# Side-chain changes in a minibinder against a PIN domain protein

The target was a PIN domain-containing protein from Thiotrichaceae: MALTYLDTSALAKWYLNEPRANEFSTWIQEQDDTHISSLTVTEFRCLLARRRRTREFSMEIEQWVFATFEMDIHDGHLIVHPLNDLHASGAVHLINSLPTVALRSLDAMHLSIARDIGARVIVTADRVMVEAANLLGFQVVRFD

The starting design was a minibinder of 64 residues: GLPRRPVHRAAYALRLVQAAHSGEIDKEEARDFIEYARERASEASKVDRERLIRRLDIYERLLR

Predicted starting complex, target first:
């Protein structure tokens, strides 16, 4: 199977009760290795905190969702790749190369990391990521 | 389809807990799936099985 990279919007479908989460679960089960980055970990932490603050779920649910995510990393179900300065400079290049896409800094960081680790597939629920990843030649699996 | 692998069943169970808390489904529906997932935890390795059972017990407690 081709190396599959999940951005934070896709990773959220793994753990959160969201539209198309069941479709995501059906699809992800057929993949060998699932790859994320240190950026994904931080963003998911922030996402959960935000949903707690907006009362979308309790503090206890917030805790156990993140704990479950950490257990899956520990057990090898999610492979976490480091974030470094090369990815930041790569992200600047990607933004420069896609002037017609409203690509935000963290979106560009995801794409830079995915390219660096040799990902062939980008999985996302973000329409801007779908557009950017397609233009960059990734195979895109979308759940927007 | 329902998740086939134990790790994905556990994640699905946690999503059902969320759905029950929001009132989207009955707590009994979530509880029934947790029991189904517990029964099938034997499909995992011995070490993973124990961890999965602990997770599922926690998720069931969240429904109370």
């Amino acid at each position: 199977m081709a190396l599959t990279y999940l951005d934070t919007s896709a990773l959220a479908k793994w753990y959160l009760n969201e539209p198309r989460a069941n479709e995501f679960s059906t699809w992800i089960q057929e993949q060998d290795d699932t790859h994320i980055s240190s950026l994904t970990v931080t963003e998911f932490r922030c996402l959960l905190a935000r949903r707690r603050r907006t009362r979308e779920f309790s503090m206890e649910i917030e805790q156990w969702v993140f704990a479950t995510f950490e257990m899956d990393i520990h057990d090898g179900h999610l492979i976490v790749h480091p974030l470094n300065d090369l990815h930041a400079s790569g992200a600047v290049h990607l933004i420069n190369s896609l002037p017609t896409v409203a690509l935000r800094s963290l979106d560009a960081m995801h794409l830079s990391i995915a390219r660096d680790i040799g990902a062939r597939v980008i999985v996302t629920a973000d329409r801007v990521m779908v557009e950017a990843a397609n233009l960059l030649g990734f195979q895109v699996v979308r759940f927007d | 389809g329902l998740p086939r692998r134990p790790v994905h069943r556990a994640a699905y169970a946690l999503r059902l807990v969320q759905a029950a808390h929001s009132g989207e489904i009955d707590k009994e529906e979530a509880r029934d799936f947790i029991e189904y997932a517990r029964e099938r935890a034997s499909e995992a390795s011995k070490v993973d099985r124990e961890r999965l059972i602990r997770r599922l017990d926690i998720y069931e407690r969240l429904l109370r």

All structures and binding outcomes described here were computed, not measured.

The binder's first helix lay against the target's Trp14, Tyr15, Leu16 and Asn17, a stretch offering both nonpolar surface and backbone groups for hydrogen bonding. The binder's N-terminal loop reached the target's Gln29 and Glu30. Its third helix covered a largely nonpolar target patch around Trp64 and Met71 and formed salt bridges with nearby Asp72 and Asp75.

Each mutant was made from, and compared with, the best design up to that point, called the template.

## R5K

Arg5, in the binder's N-terminal loop, only grazed the target's Gln29 and Gln31. It was changed to lysine, which kept the positive charge. Predicted binding to the target under R5K was improved, and this mutant became the template.

Lys5 hydrogen-bonded through its backbone to Gln29 and also bonded to that residue's backbone. Its smaller charged tip may have let the loop settle closer to the target.

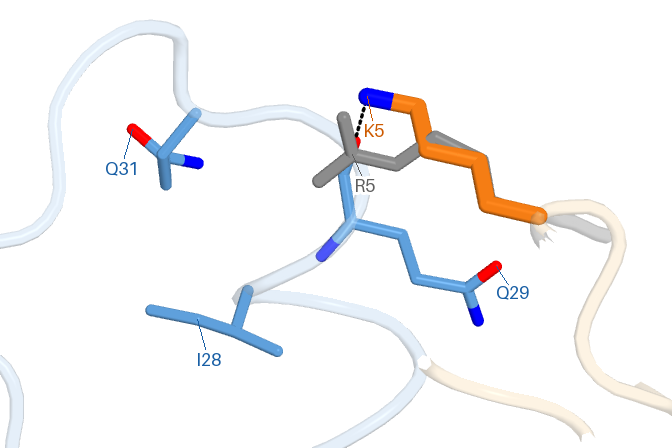
R5K, with the old side chain in gray, the new one in orange, and the target's Ile28, Gln29 and Gln31 in blue. Throughout, dashed lines are the polar contacts of just the one model drawn; the text follows the consensus of the predictions, so the two can differ.

## D48V

Asp48, in the binder's third helix, sat near another negative charge, the target's Asp75. With valine there, predicted affinity fell far below that of the template.

Val48 made no lasting target contact. The binder's Ala11 gained packing against target Trp14, but its loop lost the Arg4 salt bridge to Glu30 and the Lys5 backbone bond to Gln29. Valine is poorly suited to helices, so a disturbed binder structure may have outweighed any relief from repulsion.

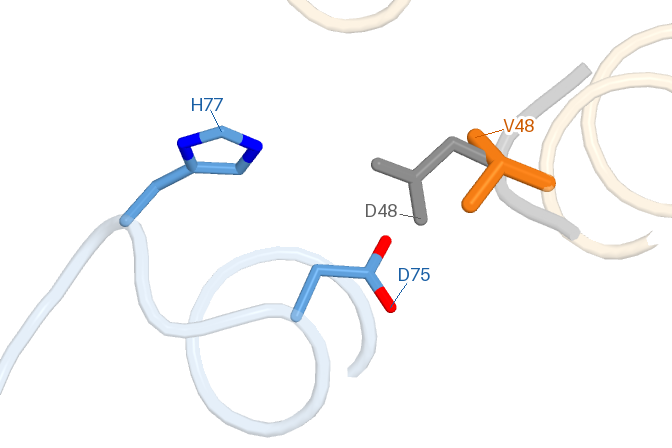
D48V beside the target's Asp75 and His77.

## L62F

The binder's Leu62, near the end of the third helix, rested against the target's Glu60 and Trp64. It was replaced with the larger, aromatic phenylalanine. The L62F mutant was predicted to bind much less strongly than the template.

Phe62 kept both partners and reached the target's Ile61 as well, so the contacts alone did not explain the loss. A flat, rigid ring may have fitted this surface less comfortably than leucine.

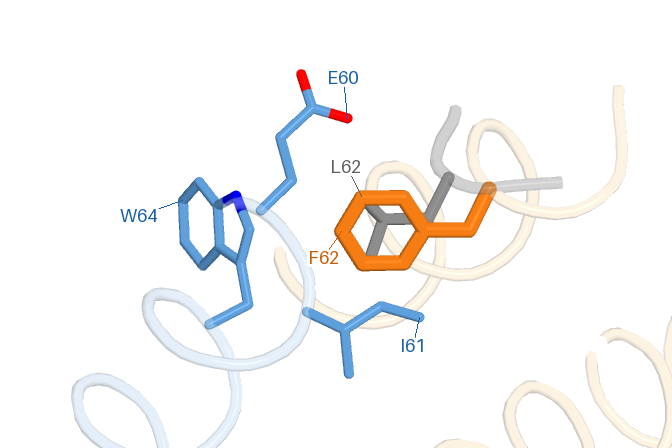
L62F with the target's Glu60, Ile61 and Trp64.

## Y12R

Tyr12, in the binder's first helix, had only a glancing contact with the target's Asn22. When it was changed to arginine, modelled binding improved, and Y12R joined R5K in the template.

Arg12 likewise only brushed Asn22. Elsewhere, the binder's Asp48 no longer sat close to target Asp75, while its Arg15 lost a hydrogen bond to target Ser25. Reduced repulsion may have helped, but nothing at position 12 itself accounted for the gain.

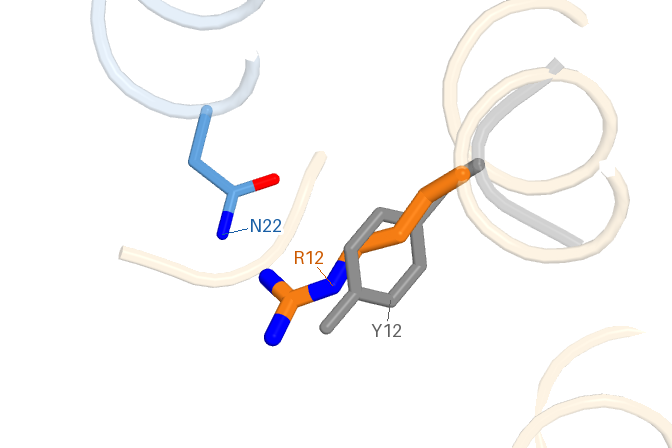
Y12R next to the target's Asn22.

## A37L

Ala37, in the binder's second helix, had no consistent contact with the target and was changed to leucine. Carrying A37L, the binder was predicted to bind better than the template, so this change was also carried forward.

Leu37 stayed out of the interface too, yet the first helix gained contacts. Its His8 packed against target Ile28, and its Arg12 and Arg15 hydrogen-bonded to target Asn22 and Ser25, respectively. The larger side chain may have firmed up the binder's own packing and so positioned that helix better.

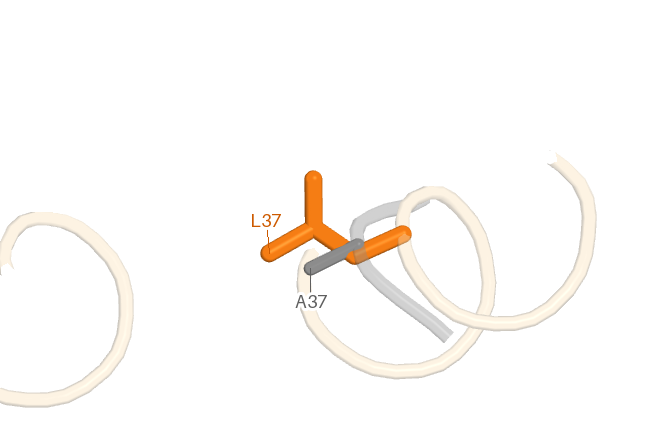
A37L, with no target residue near enough to be drawn.

## H8Q

The binder's His8, in the first helix, lay against the target's Trp14, Ile28 and Gln29. It was changed to glutamine. Computed binding under H8Q was about the same, and the template kept histidine.

Gln8 still touched Trp14 and Ile28, and traded Gln29 for packing and a hydrogen bond with the target's Ser25. The two polar side chains have similar reach, and the exchange apparently came out even.

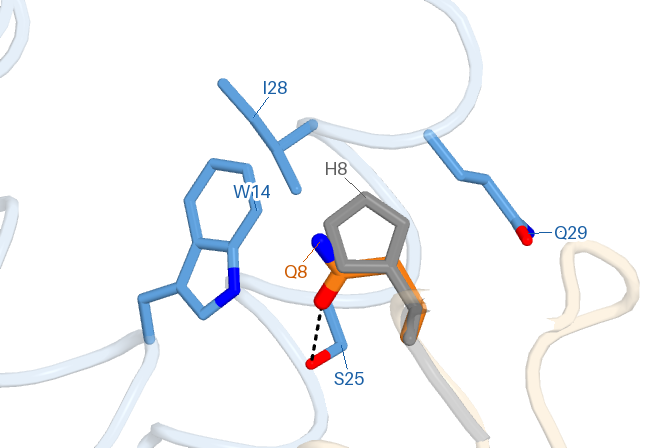
H8Q among the target's Trp14, Ser25, Ile28 and Gln29.

## L14Q

Leu14, in the binder's first helix, packed against the target's Val65 and Thr68. With glutamine in its place, predicted affinity was greatly diminished relative to the template.

The mutant could not be placed on the target with confidence, so there were no reliable contacts to interpret. A plausible reason is that an amide is costly to bury: it gives up hydrogen bonds to water and may find no replacements in a spot suited to leucine.

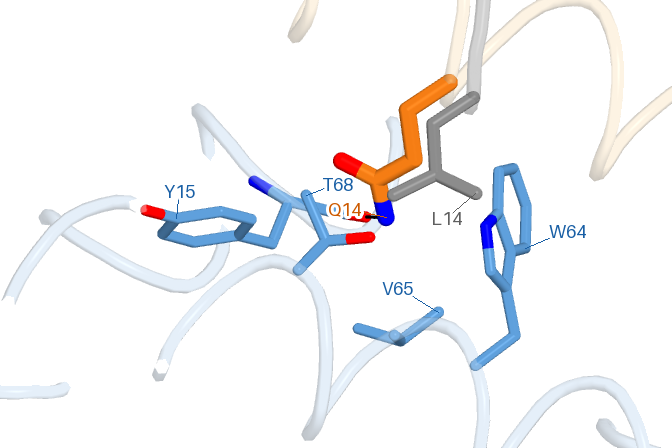
L14Q with the target's Tyr15, Trp64, Val65 and Thr68.

## R15L

The binder's Arg15 stretched from the first helix across the target's Tyr15, Leu16, Asn17 and Ala21, hydrogen-bonding to Asn22, Ser25 and the backbone of Trp14. The mutant with leucine here was expected to bind far less strongly than the template.

Leu15 touched only the target's Leu16, and the binder's loop lost bonds to Gln29 and Glu30. Leucine's shape may have been unable to cover the target's stretch from Tyr15 to Asn17, leaving little to offset the missing hydrogen bonds.

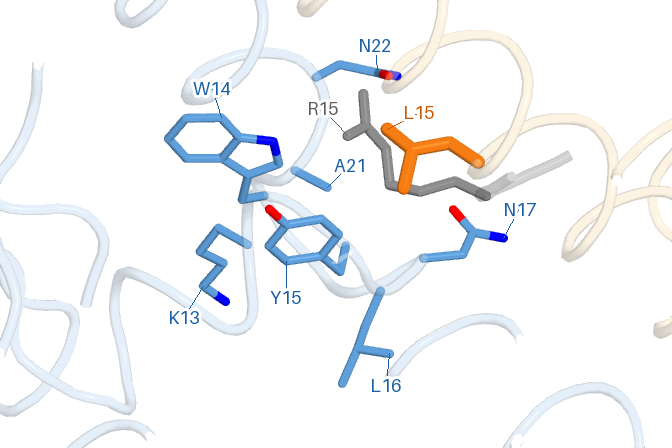
R15L facing the target's Trp14, Tyr15, Leu16, Asn17, Ala21 and Asn22.

## P3E

Pro3, in the binder's N-terminal loop, made only faint contact with the target's Gln29. When it became glutamate, predicted binding worsened sharply.

Glu3 found no stable partner, and the binder's Arg4 and Lys5 both lost their backbone hydrogen bonds to Gln29. Proline restricts backbone motion and may have held the loop in shape. A new negative charge in a loop approaching the target's Glu30 could also have hurt.

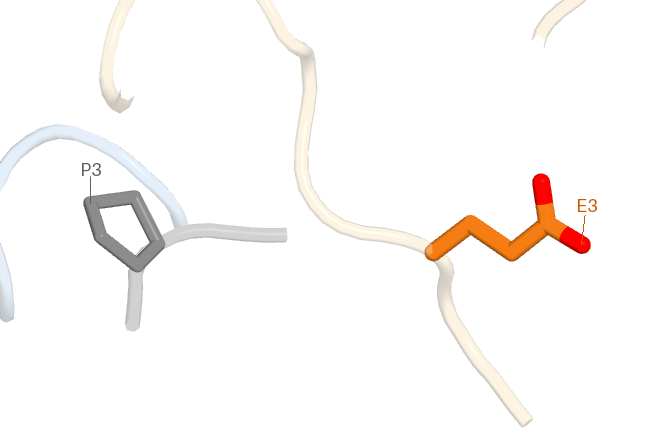
P3E, with the old binder laid onto the new pose and no target residue close enough to be drawn.

## L62Q

The binder's Leu62, lying against the target's Glu60 and Trp64, was changed to polar glutamine. Carrying L62Q, the binder was modelled as binding much worse than the template.

Gln62 kept both neighbors and added a hydrogen bond to Trp64. Other binder residues also gathered on Trp64, among them Leu14, which left the target's Val65. The new bond probably could not repay the loss of a well-fitted nonpolar side chain.

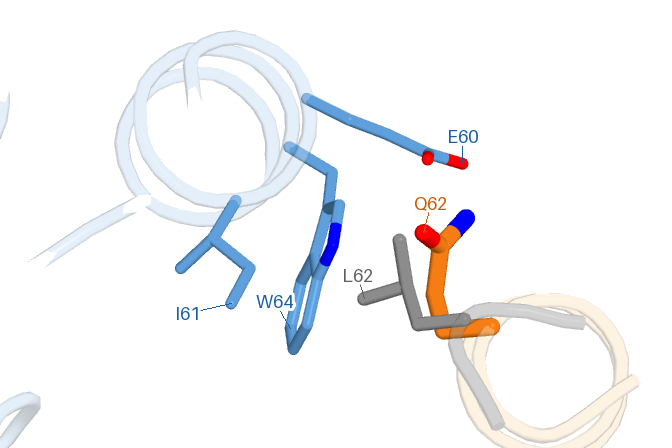
L62Q beside the target's Glu60, Ile61 and Trp64.

## K5Q

The binder's Lys5, which packed against and hydrogen-bonded to the target's Gln29, was changed to uncharged glutamine. Predicted binding under K5Q was severely impaired.

Gln5 had no persistent target contact, and neighboring Arg4 lost its salt bridge to target Glu30. Since arginine had also done less well than lysine, charge alone seemed an incomplete explanation. The loop may have needed lysine's slender shape as well.

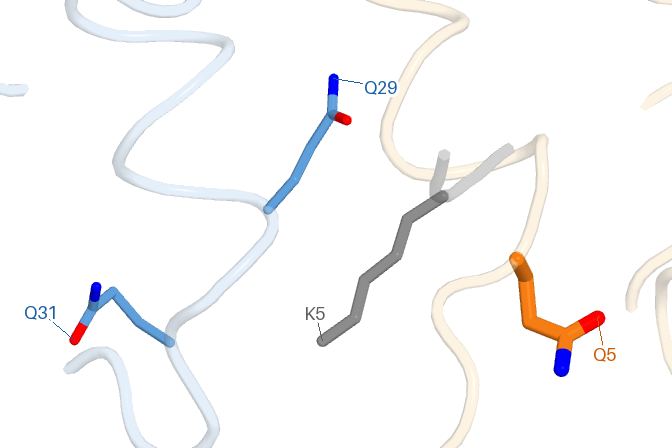
K5Q near the target's Gln29 and Gln31.

## Q18D

Gln18, in the binder's first helix, hydrogen-bonded to the backbone of the target's Tyr15 and Asn17 and lay against Leu16 and Asn17. With aspartate there, computed affinity was lower than the template's.

Of those partners, Asp18 kept only Asn17, and small packing gains elsewhere came with losses at the binder's Lys5 and Arg12. Aspartate is shorter and has no side-chain hydrogen-bond donor, which probably kept it from bridging the target backbone as glutamine had.

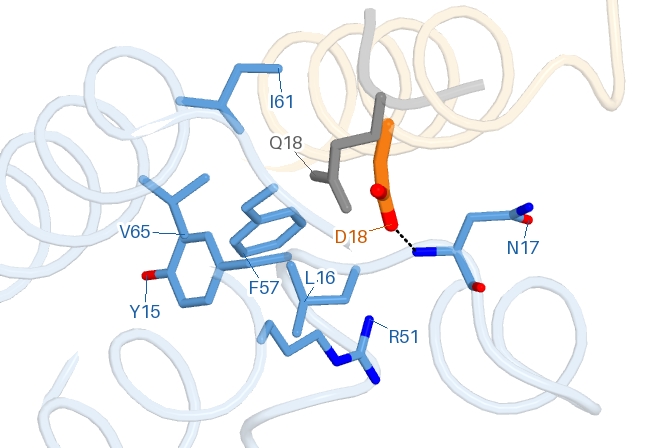
Q18D with target residues including Tyr15, Leu16 and Asn17.

## L62T

The binder's Leu62, in contact with the target's Glu60 and Trp64, was shortened to threonine. The L62T mutant was predicted to bind far less strongly than the template.

Thr62 touched the target's Ile61 and Trp64 but no longer Glu60. With larger, more polar and smaller replacements all faring badly, this position appeared to depend on both the shape and the nonpolar character of leucine.

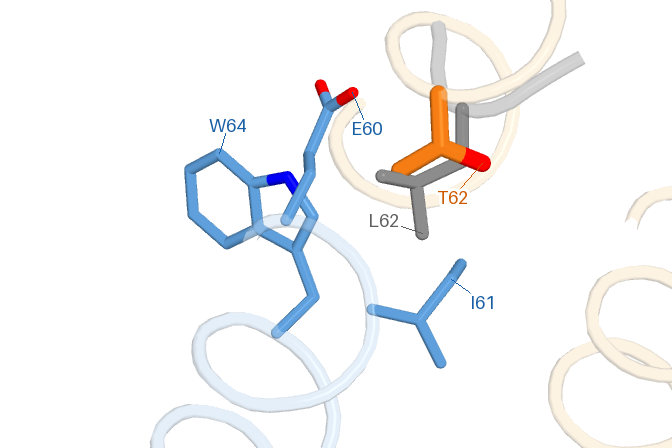
L62T alongside the target's Glu60, Ile61 and Trp64.

## R15I

The binder's Arg15, which covered the target from Trp14 to Asn17 and bonded to Asn22 and Ser25, was changed to isoleucine. Modelled binding held at about the same level, and the template kept arginine.

Ile15 made none of arginine's hydrogen bonds but, unlike leucine, still packed against the target's Tyr15, Leu16 and Asn17. The binder's Arg12 also gained packing against target Asn22. This suggested that the hydrogen bonds were dispensable when that stretch stayed well covered.

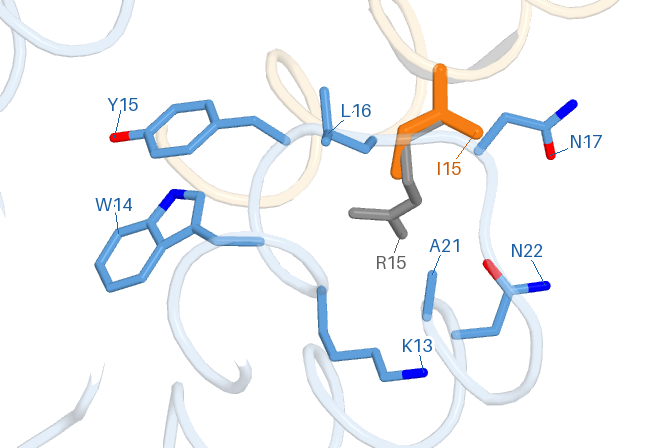
R15I with the target's Trp14, Tyr15, Leu16, Asn17, Ala21 and Asn22.

## A11L

Ala11, in the binder's first helix, scarcely reached the target's Trp14 and was enlarged to leucine. Carrying A11L, the binder was expected to bind much worse than the template.

Leu11 packed against the target's Trp14 and Tyr15, but the binder's Lys5, His8 and Arg15 lost contacts with target Gln29, Ile28 and Asn22, respectively. The added bulk probably acted as a wedge where alanine had let the helix sit close.

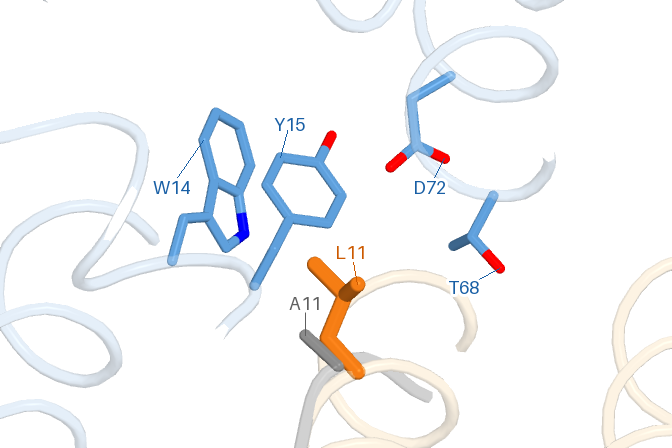
A11L among the target's Trp14, Tyr15, Thr68 and Asp72.

## R15T

The binder's Arg15, with its hydrogen bonds and its packing across the target's Tyr15, Leu16, Asn17 and Ala21, was changed to threonine. Predicted binding under R15T was impaired.

Thr15 touched Leu16 and Asn17 but missed Tyr15, and the binder's Arg54 and Ile58 lost contact with target Met71. Threonine branches near the backbone like isoleucine but is smaller and more polar. Its partial coverage may explain why it fell between isoleucine and leucine.

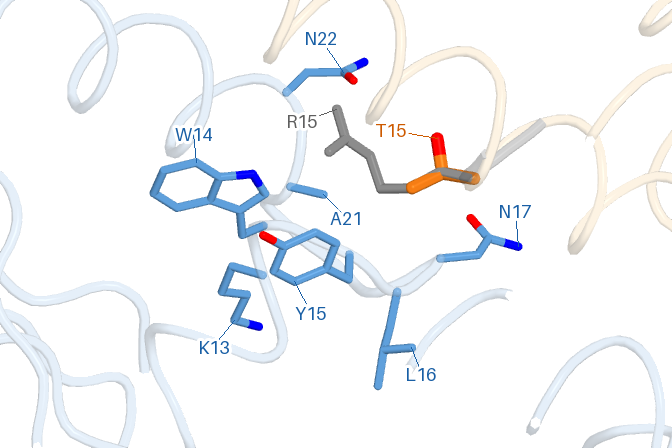
R15T opposite the target's Trp14, Tyr15, Leu16, Asn17, Ala21 and Asn22.

## The design carrying R5K, Y12R and A37L

The best design overall combined R5K, Y12R and A37L: GLPRKPVHRAARALRLVQAAHSGEIDKEEARDFIEYLRERASEASKVDRERLIRRLDIYERLLR

It was predicted to bind far better than the starting design, and its interface was modelled with confidence.

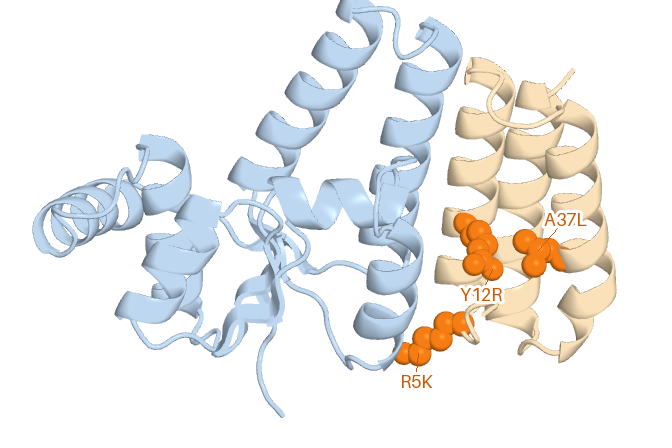
The whole final complex, with the target in pale blue, the binder in pale orange, and the side chains changed by R5K, Y12R and A37L as orange spheres.

## What this target wanted from a binder

The predictions favored leucine at binder positions 14 and 62, facing the target's Val65 and Trp64, respectively. Along the target's Tyr15 to Asn17, they favored glutamine at binder position 18 to bond with the backbone, and arginine or isoleucine at 15 to cover the surface. Binder position 11 did better small, 8 accepted histidine or glutamine, and 12 preferred arginine to tyrosine.

At the target's Gln29 and Glu30, the favored binder loop had Pro3 and Lys5 flanking Arg4. The binder's Arg4, Arg51 and Arg55 supplied salt bridges to acidic target residues, though none was tested by a change. Away from the interface, leucine was favored over alanine at binder position 37.

The predictions argued against glutamine in place of binder Leu14 or Lys5, glutamate at 3, bulk at 11, leucine or threonine at 15, aspartate at 18, valine at 48, and every replacement tried at 62. An extra contact at the changed residue was a poor guide by itself, and the fit of the whole interface seemed to matter more.